Substitutions in a minibinder against a DUF4304 domain-containing protein

The target is a DUF4304 domain-containing protein from Bacteroidota.

Target sequence: MEKKELASILSEILVPIGFKKKGNYWVVNGTEITKMVNLQKSQFSNCFYINYGYILNTIPLNGLTMHVFGGLGSLDSNENARIKELLNLENSISDEERASGLKKVLIEKLAHKVSSVNTEADVLVELKKQPHLNNIPLVVKRHFHLPE

Starting binder: GSMTAEEFYNLVDKKLGEVLEGEELTAEMADKLFDILTEIIKKVSESPEQAAHFVSLVEMRSQLILFQLAQQSPEAKKIFEEALKKFLERIKQ

All structures and binding outcomes here were predicted by computer, and none was measured.

1. The first step combined A5Q and L64I in the binder. A5 grazed target L75, while L64 rested on target strand residues F69, G70 and G71. On this prediction, the pair would make binding weaker, and the starting design remained the current lead. The variant had no reliable pose. Isoleucine branches close to the backbone and may have fitted the strand poorly, though A5Q could also have been responsible.

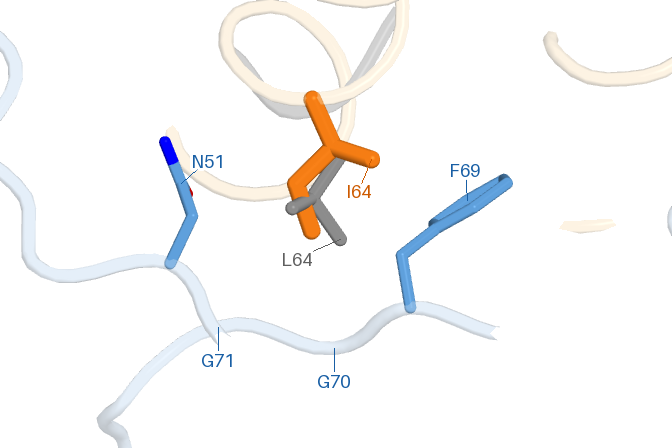
Binder L64I near target F69, G70 and G71, with the old side chain gray, the new one orange and target residues blue. Here and below, any dashes link polar atoms that lie close in one sampled model; some don't hold up in repeat predictions, and the text doesn't count them.

2. N10A shortened a helix 1 residue that lay against target P131. The substitution pushed predicted binding upward and was carried forward. A10 kept that contact and gained a backbone hydrogen bond to target H132, while binder L57 met target L75. The small, helix-favoring alanine probably let the backbone settle closer to this loop.

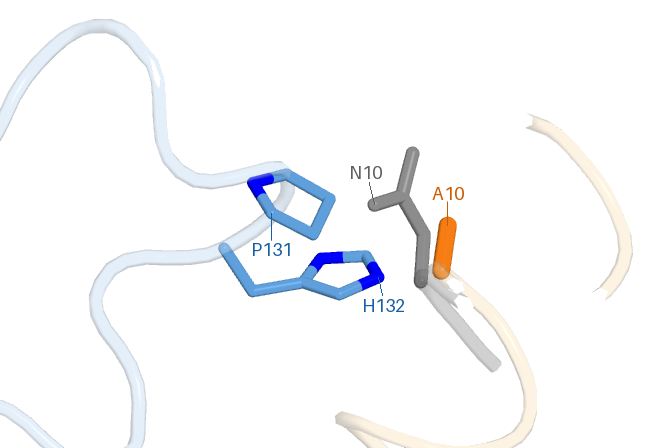
Binder N10A beside target P131 and H132.

3. Next came K14I with E59I. K14 touched target H132, and E59 formed a hydrogen bond to target Y49 and a salt bridge to target K84. The pair was expected to weaken binding greatly and was dropped. No dependable pose emerged. Isoleucine could make neither of the glutamate's polar bonds, a plausible cost, although K14I was not tested separately.

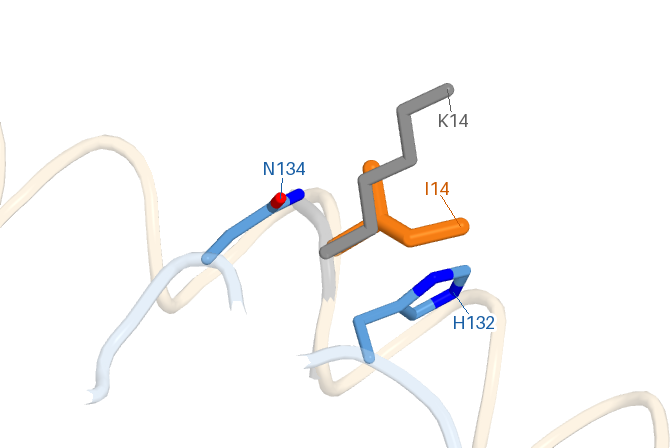
Binder K14I overlaid on the earlier pose, near target H132 and N134.

4. A5P and E81Y changed residues that contacted target L75 and target Q43 and F44, respectively. On this prediction, they would make binding weaker, so the current lead stayed. Both new residues kept the same partners, leaving the decline unexplained by contacts. Proline may have disturbed helix 1, or tyrosine may have suited the target loop less well.

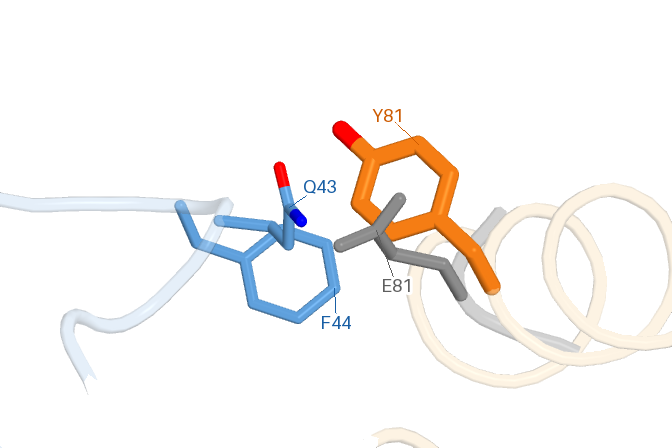
Binder E81Y beside target Q43 and F44.

5. L66K and F67M altered neighbors in helix 3. L66 only brushed target Q40, whereas F67 nestled among target Y25, N38, T65 and M66. Together they drove predicted binding sharply downward and were discarded. The variant could not be placed with confidence. Flexible methionine may have filled the site less well than a flat ring, or the new lysine may have unsettled the binder's own packing.

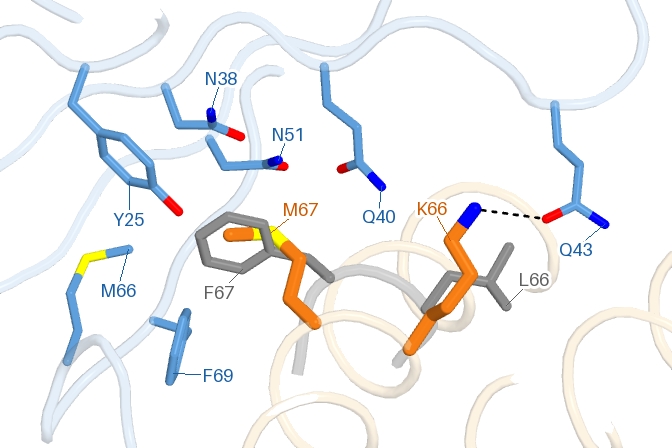
Binder F67M and L66K with target Y25, N38, Q40 and M66.

6. Q68L replaced a glutamine lying against target F69. It was expected to weaken binding greatly and was not kept. Without a trustworthy pose, the cause was unclear. Leucine generally suits an aromatic neighbor, but that was evidently insufficient in this sequence.

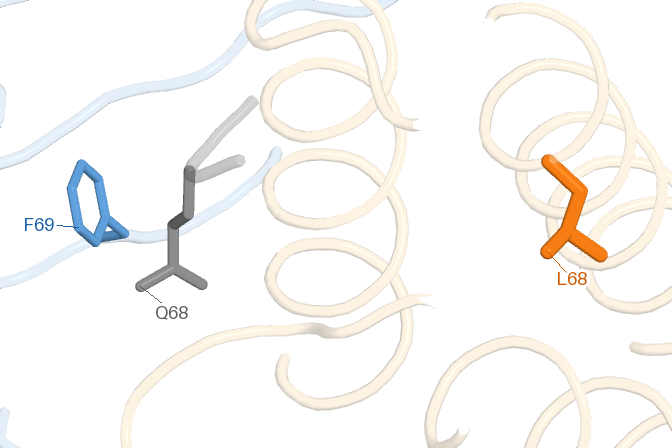
Binder Q68L overlaid on the earlier pose, beside target F69.

7. This step paired E59A with K77R. E59 bonded to target Y49 and K84, while K77 had marginal contact with target Q43. On this prediction, the pair would make binding much weaker, and the current lead was unchanged. The pose was again uncertain. Since K77R preserved the charge, the loss of glutamate was the likelier cause, consistent with step 3, though neither step isolated it.

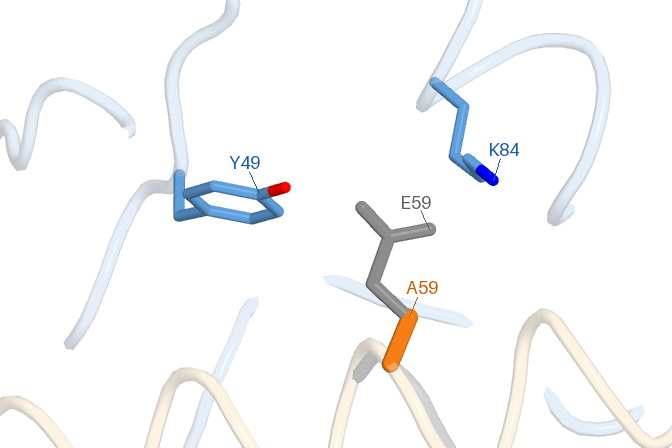
Binder E59A overlaid on the earlier pose, near target Y49 and K84.

8. H53F was combined with Q68L. H53 touched target L75 and S77 and hydrogen-bonded to the L75 backbone, and Q68 lay against target F69. The pair pushed predicted binding strongly upward and became the current lead. F53 gave up the hydrogen bond but spread across target L75, D76, S77 and N80. L68 kept F69 and added packing and a backbone hydrogen bond with target T65. Binder L20 also reached F69, and binder Q72 engaged target L64 and T65. Only H53F distinguished this variant from step 6, so the phenylalanine may have secured a pose in which leucine could contribute.

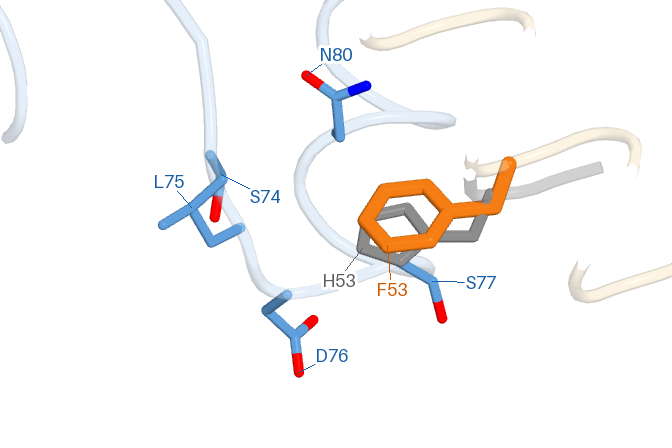
Binder H53F with target L75, D76, S77 and N80.

9. Y9K and E18K introduced lysines into helix 1, where Y9 leaned on target L75 and E18 skimmed target N135. They were expected to improve binding, and both were retained. The lysines kept those contacts, with K9 presumably packing through its hydrocarbon stem. Binder K14, S56 and M60 gained contacts with target N134, K84 and Y49, respectively, while binder D13 lost its hydrogen bond to H132 and L57 left L75. A small shift in seating may have helped, but neither substitution could be credited alone.

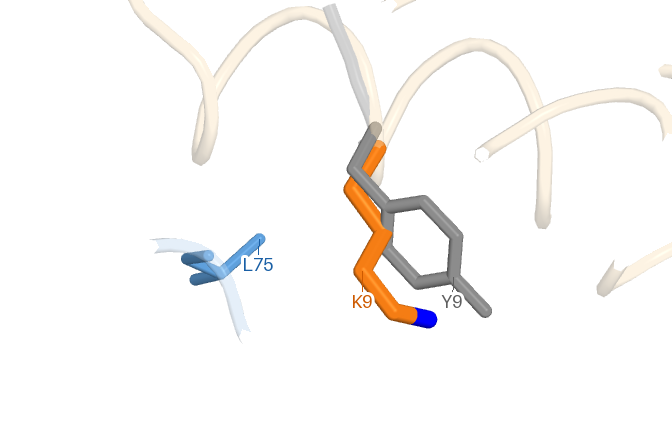
Binder Y9K beside target L75.

10. D13S was paired with the reversal L68Q. D13 now scarcely reached target N135, whereas L68 packed against target T65, M66 and F69 and made a backbone hydrogen bond to T65. On this prediction, the pair would make binding much weaker, so it was rejected. No convincing pose was found. Losing the leucine's nonpolar packing seemed the likelier cause, although D13S may have contributed.

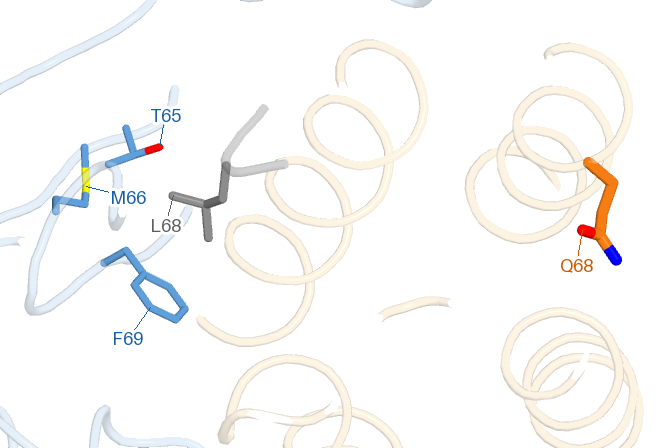
Binder L68Q overlaid on the earlier pose, near target T65, M66 and F69.

11. K18H and L64Y followed. K18 lay just within reach of target N135, and L64 sat against target N51, F69 and G70. The substitutions sent predicted binding steeply downward and were set aside. H18 had no consistent partner, Y64 lost G70, and binder A10 and K14 lost contacts with the target's P131–H132 loop. Tyrosine may have been too bulky to lie against the strand. Together with step 1, this hinted that leucine's shape mattered, though both steps included another substitution.

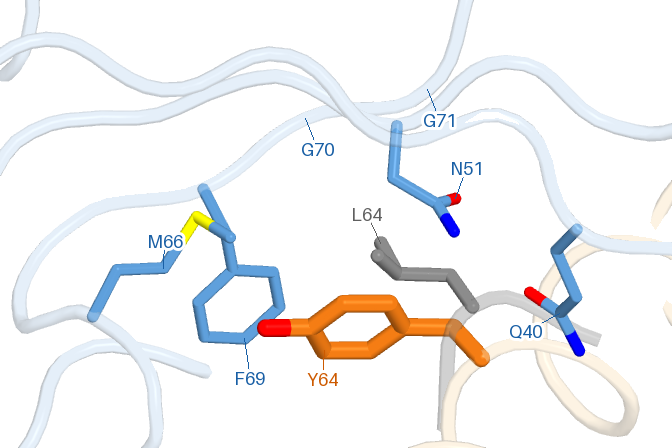
Binder L64Y with target N51, F69, G70 and G71.

12. E6Q accompanied L68Q. E6 touched target L75, and L68 covered target T65, M66 and F69. The pair was expected to weaken binding greatly, and the current lead stood. Q6 kept L75 and added target P131. Q68 retained F69 and hydrogen-bonded to the T65 backbone but no longer packed against T65 or M66, and binder L20 lost F69. As in step 10, leucine appeared preferable with F53 present, although removing the charge at position 6 could also have mattered.

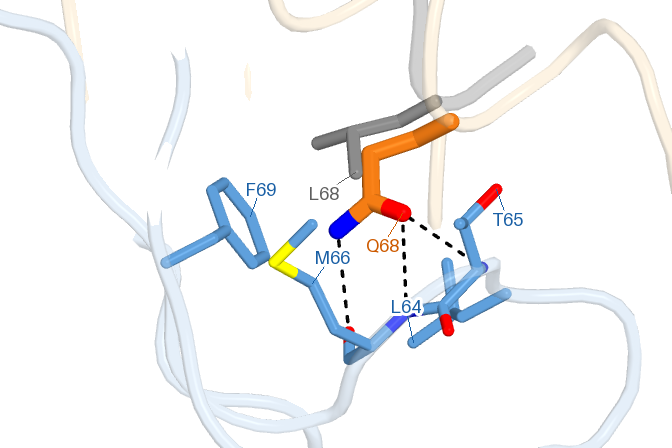
Binder L68Q with target L64, T65, M66 and F69.

13. K18F put an aromatic ring in place of a lysine that hardly touched target N135. On this prediction, it would make binding about the same, and K18 was kept. F18 found no lasting contact, suggesting that this position lay too far out for added nonpolar surface to help.

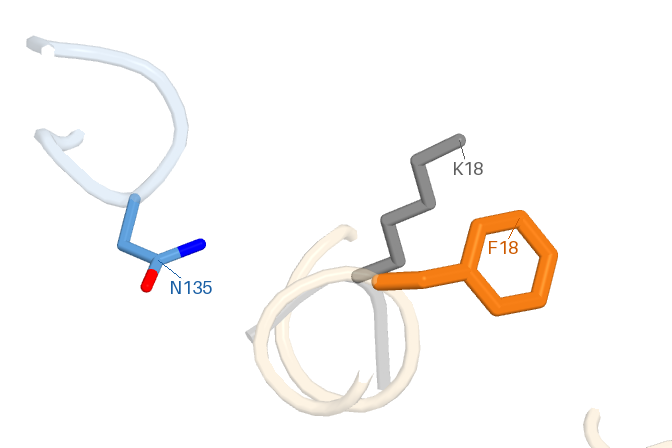
Binder K18F near target N135.

14. E21Q neutralized a glutamate that hydrogen-bonded to target N135. This pushed predicted binding far downward and was not adopted. The variant lacked a reliable pose. Glutamine can still form hydrogen bonds, so the result suggested a role for the charged carboxylate, which is the stronger acceptor.

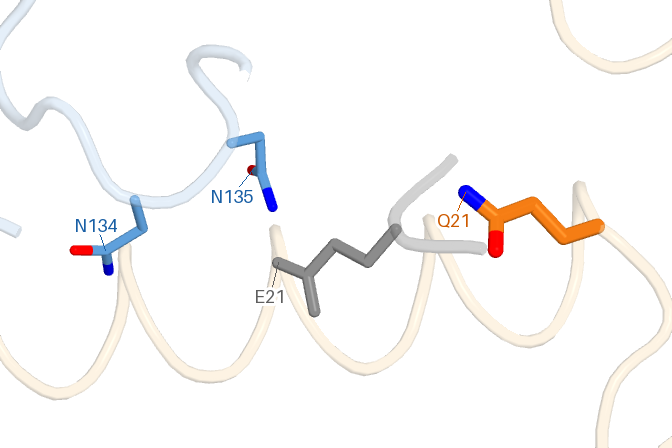
Binder E21Q overlaid on the earlier pose, near target N134 and N135.

15. L20F was combined with L57I. L20 rested on target F69, while L57 made only glancing contact with target S74 and N80. The pair was expected to weaken binding greatly and was dropped. Neither new residue held a steady contact. Binder Q63 lost its hydrogen bond to target S42, and binder L68 came away from target T65. Either the larger ring or the altered branching may have shifted helix 3.

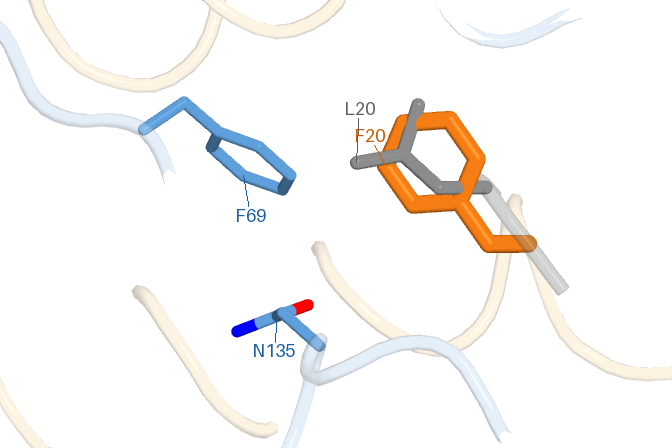
Binder L20F near target F69 and N135.

16. E6K reversed the charge of a residue touching target L75. On this prediction, it would make binding much weaker, so E6 stayed. The pose became uncertain, and the L75 contact alone did not explain why. An electrostatic preference for glutamate would fit both this result and step 12.

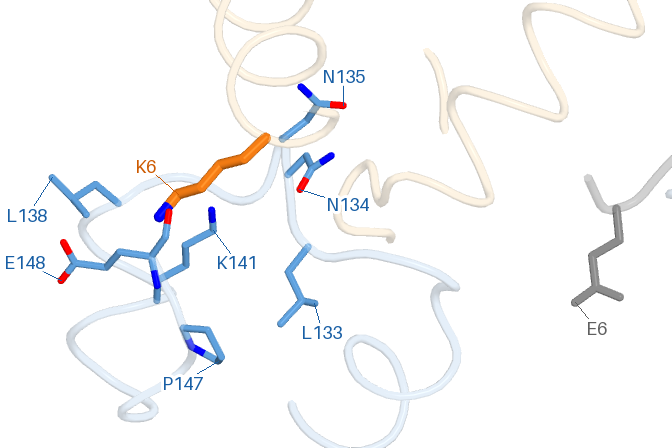
Binder E6K overlaid on the earlier pose, with target L133, N134, N135, L138 and K141.

The best design came from step 9 and carried Y9K, N10A, E18K, H53F and Q68L. It had a confidently modelled interface and was predicted to bind far better than the starting design.

Final binder: GSMTAEEFKALVDKKLGKVLEGEELTAEMADKLFDILTEIIKKVSESPEQAAFFVSLVEMRSQLILFLLAQQSPEAKKIFEEALKKFLERIKQ

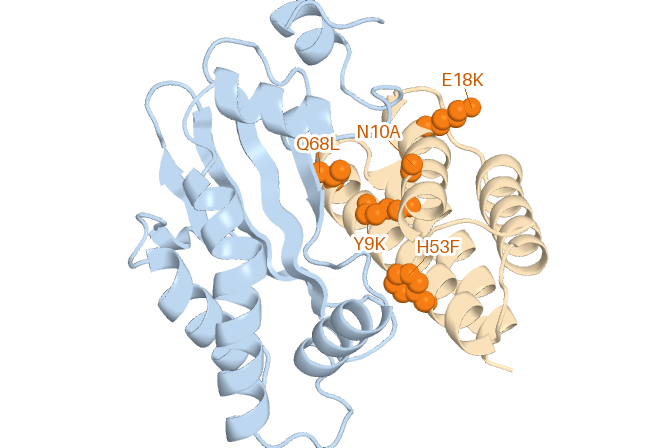
The final complex, with the target pale blue, the binder pale orange and side chains that differ from the start shown as orange spheres.

For this target, the predictions favored a helix 3 that combined nonpolar packing with polar anchors. They preferred F53, against target L75 to N80, together with L68, against target T65, M66 and F69. They also supported keeping leucine at 64 over the target strand, an aromatic ring at 67 near target Y25, and glutamate at 59 for target Y49 and K84, though these were changed only in pairs. Binder S56 and Q63 supplied further hydrogen bonds, and helix 4 residues E81, L84, K85 and L88 gathered around target F44.

In helix 1, the predictions favored a small residue at 10 beside target P131 and H132, leucine at 20 against target F69, and glutamates at 6 and 21. Position 9 accepted lysine, and position 18 offered little contact. They argued against removing the acidic side chains at 6, 21 or 59, adding bulk at 20 or 64, or introducing L68 without F53.